A methionine on a loop marks the centre of this site on a bacterial winged helix-turn-helix domain-containing protein. Around it lie leucines, a tyrosine, basic helical residues and the chain's C-terminal tail. The binder is a 112-residue nanobody, numbered sequentially along its chain.

Target sequence: MNDQKNDKDAMKALRQKRKAAIDRARKAIKAQNKDIKAIRQAIMEEGGRTIPEIAETTGVPASRVLLYVATLKKYGMAAEGAKDGDFFRYELAEA

Starting nanobody: EVQLVESGGGLVQAGGSLRLSCVASGIDISKLLLAWYRQPPGNERDWVATIRKSGPNYADSVKGRFTVSRDNAKNTLYLQMNSLEPEDTATYYCWDFQNDIWGQGTLVTVSS

Computed backbone of the complex, before any changes:
């Protein structure tokens, strides 16, 4: 068995693993940016939206919607509006 | 078209102060949710402060040292930065959340 060939095969496999990991990270960042943009658009709708409504219209899981909206609220960009049943409607904070 | 242009960055010693400006054109800033973000070298952008009608919000790391304000007559957002620390070294951006528009940034370097 040729040790140089095994070393070359190992290095090739390592480079492929790195490339795959980078591609996965890029995909995750791109998907997250899309979700954030969709959620921003939803809370900009007149009257605001509840978490379930945002999840339904954006296709983002409700738990992730809740996390993003809580962050926007912490940063002062979103606010709780009118209550609709058991849920608040979330809207843009007043400028 | 909405444009945001930051200025006022520079080199300052630890403990010093700087005032950053973000001048808006193409829209009245009184109608915008504007925020300051910063990007330390080699790191992601971090939220610093947001100004809104009910008053400002600040990141815990800058609370008590930084003050955000706006002058609607000059269509300008300000960030007064006091008691600067080396960890405050970053490119500072203003961001229009509603239109997803960023300024070009202004570099603040705090030396020890």
């Amino acid at each position: 068995m040729n040790d140089q060939k095994n070393d070359k095969d190992a290095m090739k496999a390592l480079r492929q693993k790195r490339k795959a990991a980078i591609d996965r990270a890029r995909k995750a960042i791109k998907a997250q940016n899309k979700d954030i943009k969709a959620i921003r658009q939803a809370i900009m709708e007149e009257g605001g939206r509840t978490i379930p409504e945002i999840a339904e219209t954006t296709g983002v899981p409700a738990s992730r919607v809740l996390l993003y909206v809580a962050t926007l609220k912490k940063y002062g960009m979103a606010a709780e509006g009118a209550k609709d049943g058991d849920f608040f409607r979330y809207e843009l904070a007043e400028a | 078209e909405v444009q945001l242009v930051e200025s006022g960055g520079g080199l300052v010693q630890a403990g010093g102060s700087l005032r950053l400006s973000c001048v808006a054109s193409g829209i009245d800033i009184s109608k915008l949710l504007l925020a300051w973000y910063r990007q330390p070298p080699g790191n992601e952008r971090d939220w610093v402060a947001t100004i809104r009608k009910s008053g400002p919000n600040y990141a815990d790391s800058v609370k008590g040292r930084f003050t955000v304000s706006r002058d609607n007559a000059k269509n300008t957002l300000y960030l007064q930065m006091n008691s600067l620390e080396p960890e405050d070294t970053a490119t500072y951006y203003c961001w229009d959340f509603q239109n997803d528009i960023w300024g070009q940034g202004t570099l603040v370097t705090v030396s020890s």

At the outset, the nanobody's Leu33, Tyr37, Trp95 and Phe97 gather around that methionine, target Met77. CDR2 follows the target's Lys74–Gly76 stretch and reaches its tail, while CDR3 meets target Arg40 and Leu92. Every structure and outcome here is a computational prediction, judged at the interface, and none is measured. Each mutant is made from, and compared with, the best design so far, called the template.

## Leu33→Pro and Lys53→Asp

This mutant is far inferior by the score, and cannot be placed reliably on the target. In the template, Leu33 of CDR1 rests against target Met77, Leu92, Ala93 and Ala95. Lys53 of CDR2 forms a salt bridge with target Glu94 and backbone hydrogen bonds with Glu94 and Ala95. Proline may distort CDR1 and aspartate may repel Glu94; either could explain the loss.

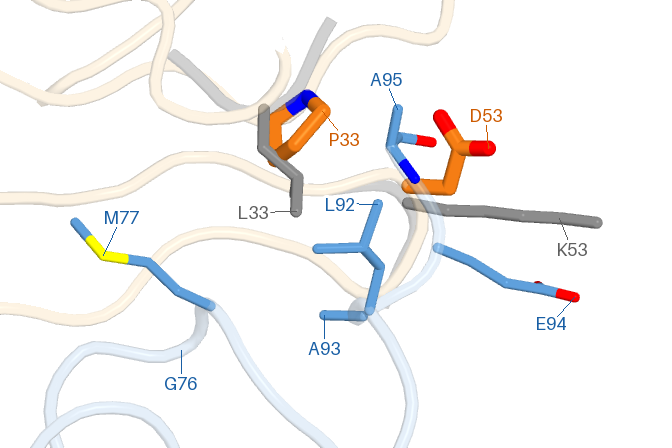
Leu33→Pro and Lys53→Asp overlaid on the template's pose near target Met77, Leu92 and Glu94, with old side chains gray, new ones orange and target residues blue. Throughout, dashed lines are the polar contacts of just the one model drawn; some don't hold up in repeat predictions, and the text doesn't count them.

## Phe97→Met and Asp100→Gly

Predicted binding is greatly reduced, and the binder's position becomes uncertain. In the template's CDR3, Phe97 lies among target Arg40, Ile43, Leu72, Met77 and Leu92, and Asp100 pairs with the charge of Arg40. Methionine gives up the flat ring and glycine the carboxylate, so both nonpolar and ionic contacts probably suffer.

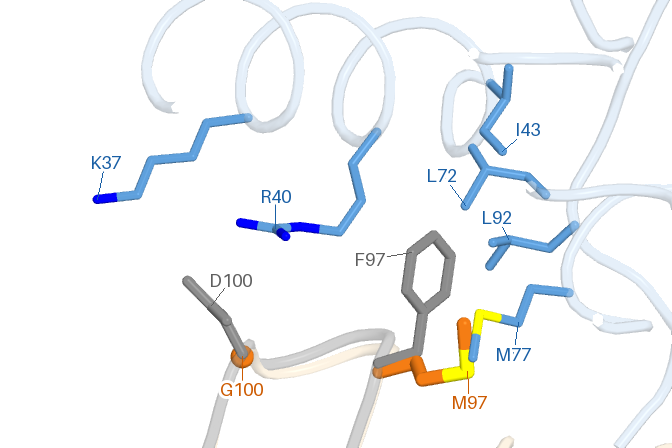
Phe97→Met and Asp100→Gly on the template's pose, with target Arg40, Leu72, Met77 and Leu92.

## Leu32→Asn and Gln98→Leu

The pair underperforms badly in silico, yielding no dependable complex. Binder Leu32 only grazes target Ala95, while binder Gln98 leans on target Leu92. A leucine would seem a reasonable neighbour for Leu92, and the template's contacts do not explain so large a loss.

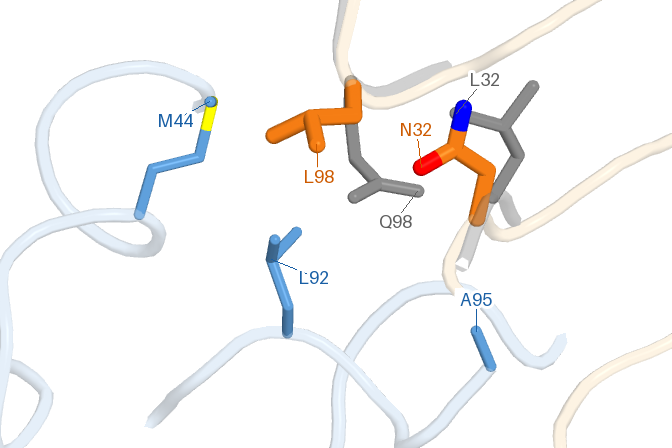
Gln98→Leu and Leu32→Asn on the template's pose, with target Met44, Leu92 and Ala95.

## Lys53→Gln and Phe97→Tyr

These swaps are predicted to diminish binding sharply, leaving the arrangement of the chains in doubt. Glutamine keeps much of the binder lysine's reach but cannot form its salt bridge with target Glu94. Tyrosine brings a hydroxyl into the largely nonpolar surroundings of binder Phe97, where it may lack room or a partner. Their effects cannot be separated.

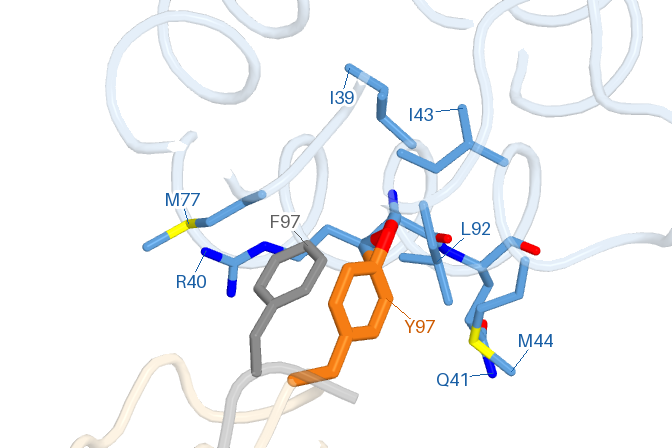
Phe97→Tyr among target Arg40, Ile43, Met44, Met77 and Leu92.

## Leu33→Ile and Asp100→Glu

The mutant is expected to be a much weaker binder, and finds no convincing placement. Both swaps conserve chemistry but alter shape. Isoleucine branches closer to the backbone than the leucine that fits against target Met77 and Leu92, and glutamate extends the charge that meets target Arg40. Geometry presumably matters at one or both positions.

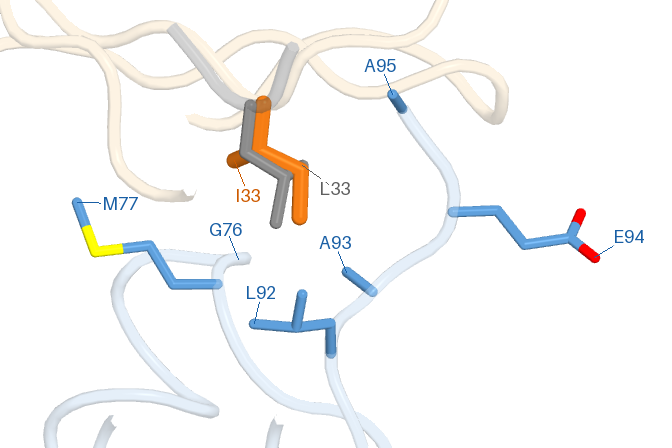
Leu33→Ile on the template's pose, beside target Met77, Leu92, Ala93 and Ala95.

## Lys53→Asp

Alone, this swap is far inferior by the score, with no trustworthy binding geometry. It replaces the binder's positive partner for target Glu94 with a short, negative side chain. Backbone hydrogen bonds need no particular side chain in principle, but the lysine may hold the tail where they can form. This swap would suffice to account for the first mutant, so the effect of proline at binder position 33 remains unknown.

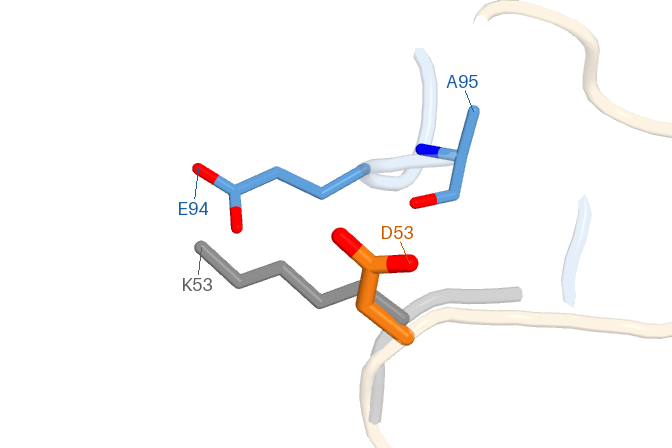
Lys53→Asp on the template's pose, facing target Glu94 and Ala95.

## Thr50→Leu and Arg52→Ala

Together these swaps greatly reduce predicted binding, and the complex is left unresolved. Binder Thr50 hydrogen-bonds to the backbone of target Tyr75, and binder Arg52 lies against target Gly76. Leucine has no hydroxyl to offer, and alanine is probably too short to cover the glycine, so CDR2 may lose its hold on this stretch.

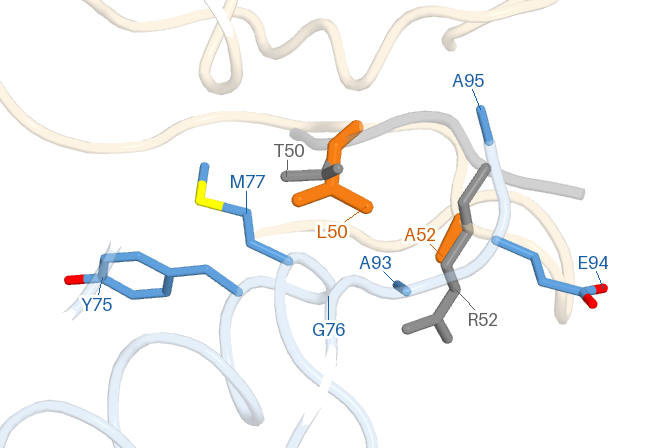
Thr50→Leu and Arg52→Ala on the template's pose, along target Tyr75, Gly76 and Met77.

## Arg52→Leu and Lys53→Ile

This mutant strongly underperforms the template in silico and has no well-defined position. Two long, basic CDR2 residues become shorter, branched hydrocarbons. The salt bridge to target Glu94 is no longer possible, and the fit over target Gly76 may change too. Nonpolar bulk seems a poor match for exposed backbone and an acidic tail.

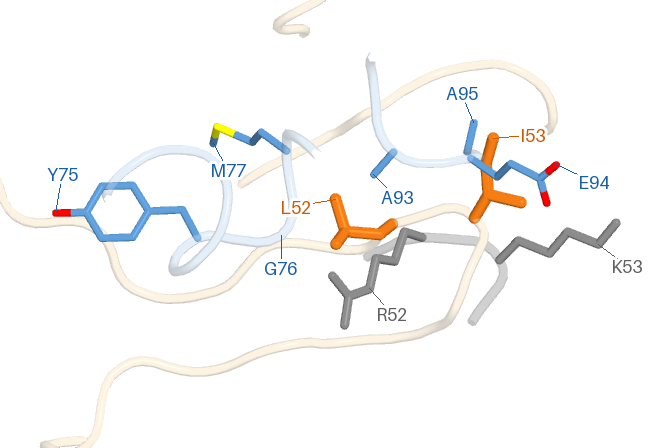
Arg52→Leu and Lys53→Ile on the template's pose, near target Gly76, Ala93 and Glu94.

## Leu32→Ala and Leu33→Phe

A far weaker binder is expected from this pair, whose placement is again unreliable. Alanine trims a binder residue that only brushes target Ala95, whereas phenylalanine enlarges one already enclosed by target Met77, Leu92 and the tail. Crowding by the ring is plausible, though it is not tested separately.

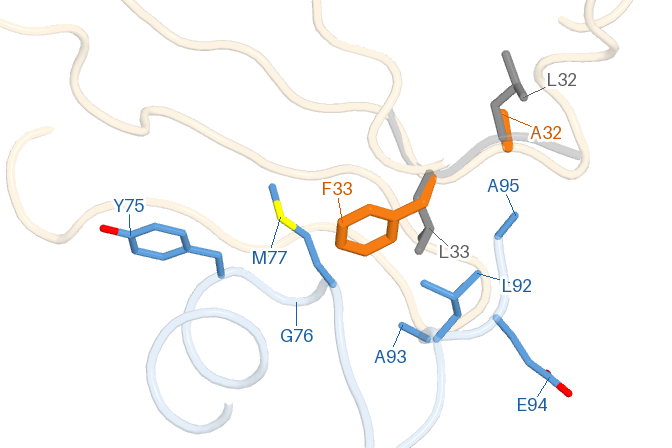
Leu33→Phe and Leu32→Ala on the template's pose, with target Met77, Leu92 and Ala95.

## Leu32→Val and Asn57→Val

Predicted binding is improved, and this mutant becomes the template. Binder Val32 keeps the leucine's faint contact with target Ala95. In CDR2, Val57 gives up the asparagine's hydrogen bond to the backbone of target Lys74, and lightly touches Lys74, Tyr75 and Gly76 instead. That bond is evidently dispensable, perhaps because an exposed one gains little over bonding to water. Neither valine can be credited individually.

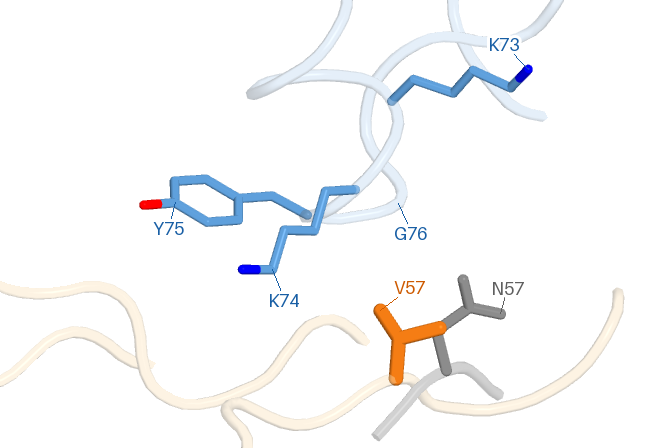
Asn57→Val beside target Lys74, Tyr75 and Gly76.

## Arg52→His and Lys53→Tyr

The two swaps are predicted to diminish binding severely, and no credible complex emerges. Rings replace the flexible binder side chains that cover target Gly76 and pair with target Glu94. Tyrosine carries no positive charge and histidine is mostly neutral, so altered shape and lost charge are both possible causes.

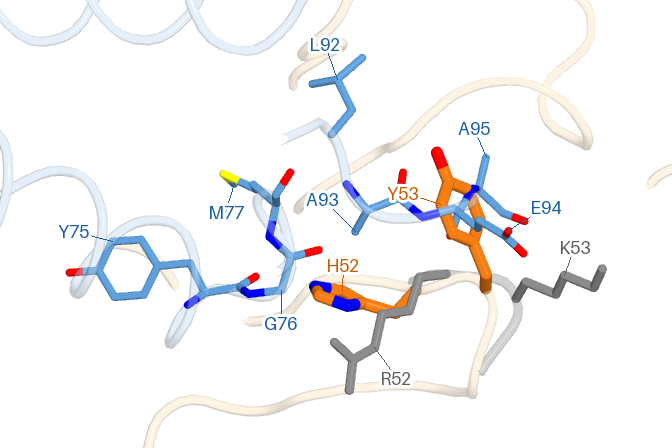
Lys53→Tyr and Arg52→His on the template's pose, near target Gly76, Glu94 and Ala95.

## Val57→Leu

Predicted binding is essentially unchanged, and the template keeps valine. The longer leucine adds target Lys73 to its light contacts with Lys74, Tyr75 and Gly76. Elsewhere, binder Thr50 settles against target Gly76 and binder Asp100 against target Gln32. These additions bring no clear benefit, suggesting a peripheral position with room for either side chain.

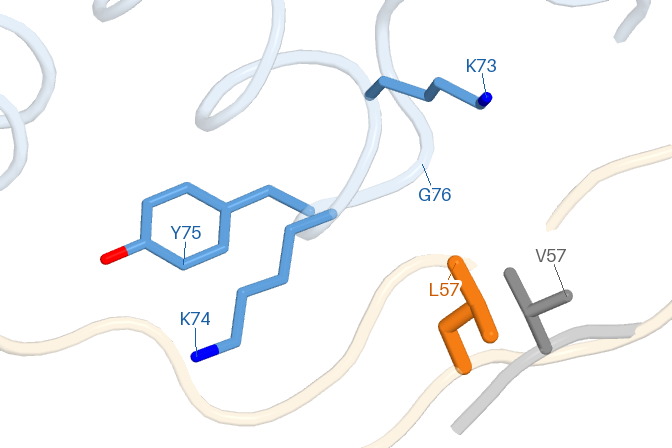
Val57→Leu alongside target Lys73, Lys74, Tyr75 and Gly76.

## Arg52→Tyr

This single swap underperforms by a wide margin in silico, and the binder cannot be located with confidence. Its loss shows that binder position 52 matters independently of its neighbours. Target Gly76 has no side chain, and a slender, flexible arginine may lie across its backbone better than a rigid ring. The arginine's charge could also contribute, although it forms no salt bridge with the target.

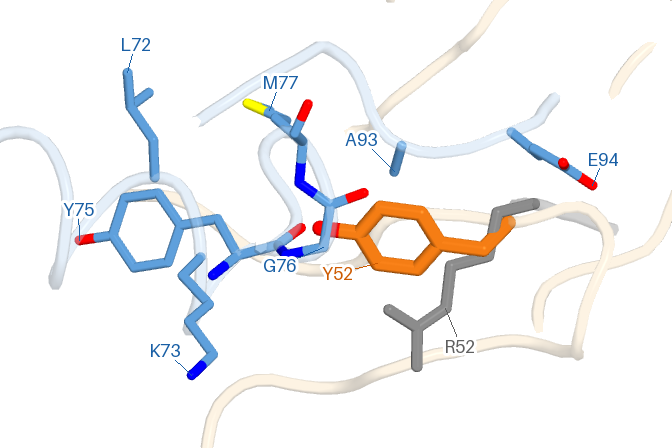
Arg52→Tyr on the template's pose, near target Tyr75, Gly76, Met77 and Glu94.

## Trp95→Met

The mutant is superior by the score and is carried forward as the template. Binder Trp95, in CDR3, presses against target Met77; the methionine loses that contact and just reaches target Arg40. The contacts alone do not explain the gain. Possibly a smaller, more flexible side chain lets its neighbours settle better around Met77.

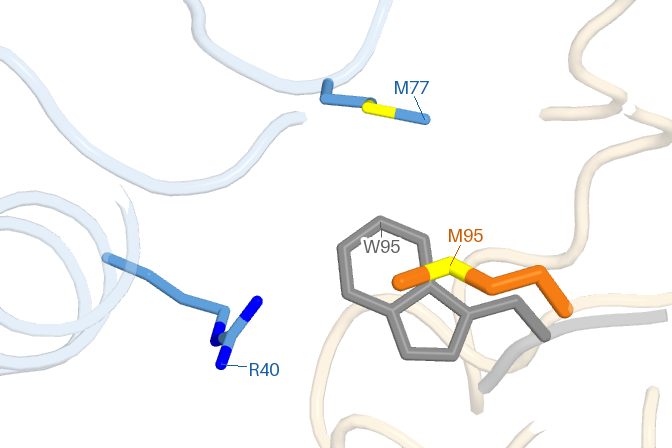
Trp95→Met with target Arg40 and Met77.

## Ser54→Gly and Met95→Trp

This combination is expected to be a weaker binder, so the template stands. Neither serine nor glycine at binder position 54 makes a lasting target contact. The restored tryptophan again meets target Met77, and binder Phe97 regains contact with target Ile43. The decline agrees with the preceding mutant's preference for methionine, although a CDR2 loosened by glycine may contribute.

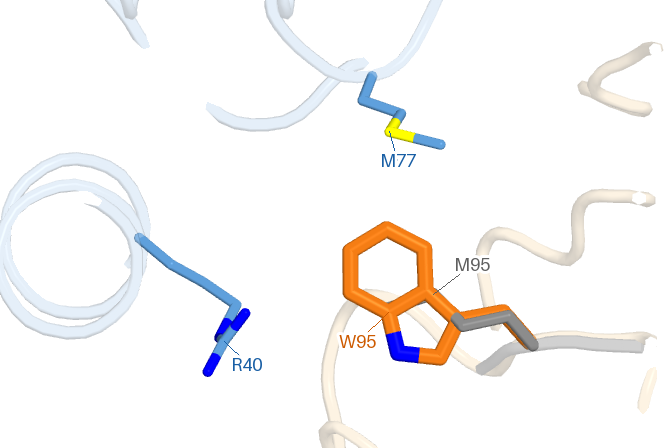
Met95→Trp with target Arg40 and Met77.

## Leu33→Tyr and Arg52→Ser

Predicted binding is drastically reduced, with no secure placement. Tyrosine puts a large, polar-tipped ring where binder Leu33 fits against target Met77, Leu92 and Ala93. Serine removes most of the side chain covering target Gly76. Crowding at the first position, a gap at the second, or both could be responsible.

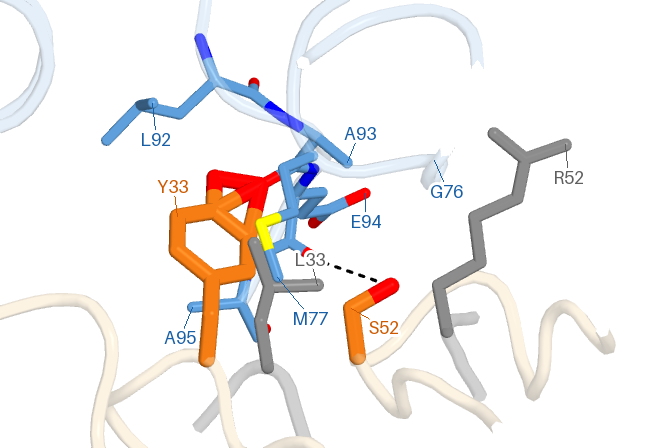
Leu33→Tyr and Arg52→Ser on the template's pose, with target Gly76, Met77, Leu92 and Ala93.

## What the target asks of a binder

The best design carries Leu32→Val, Asn57→Val and Trp95→Met. It outperforms the starting nanobody in silico, and its interface is predicted with moderate confidence.

Final nanobody: EVQLVESGGGLVQAGGSLRLSCVASGIDISKVLLAWYRQPPGNERDWVATIRKSGPVYADSVKGRFTVSRDNAKNTLYLQMNSLEPEDTATYYCMDFQNDIWGQGTLVTVSS

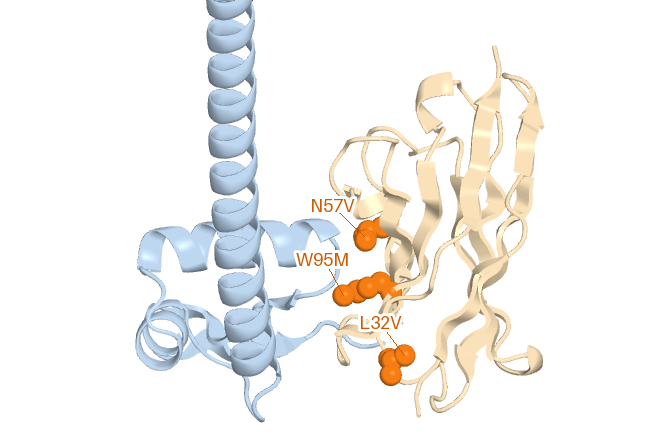
The whole final complex, with the target pale blue, the binder pale orange and side chains that differ from the start as orange spheres.

The predictions favor a closely fitted nonpolar centre. Binder Leu33, Tyr37 and Phe97 surround target Met77, with Phe97 also reaching Leu72 and Leu92, and binder Gln98 resting on Leu92. Every mutant altering Leu33, Phe97 or Gln98 fares much worse, though always with a second swap, so retaining them is prudent rather than proven necessary. At binder position 95, methionine is preferred to the bulkier tryptophan.

Around this centre, the predictions favor complementary charges and contacts with the target's backbone. Binder Lys53 pairs with target Glu94, and binder Arg52 covers target Gly76; single swaps support keeping both. Binder Thr50 hydrogen-bonds to the backbone of target Tyr75, and in the final model binder Asp100 bridges to target Lys37 and Arg40. The framework adds Trp47 against target Tyr75, Glu44 against target Ile29, and an Arg70 hydrogen bond to the backbone of target Ala95, none of them tested.

At the edge, valine suits binder position 32, and either valine or leucine suits position 57. The clearest things to avoid are a negative charge at binder position 53 and a tyrosine at 52. More tentatively, the predictions discourage enlarging Leu33, shortening Arg52 or removing the charge of Lys53 or Asp100.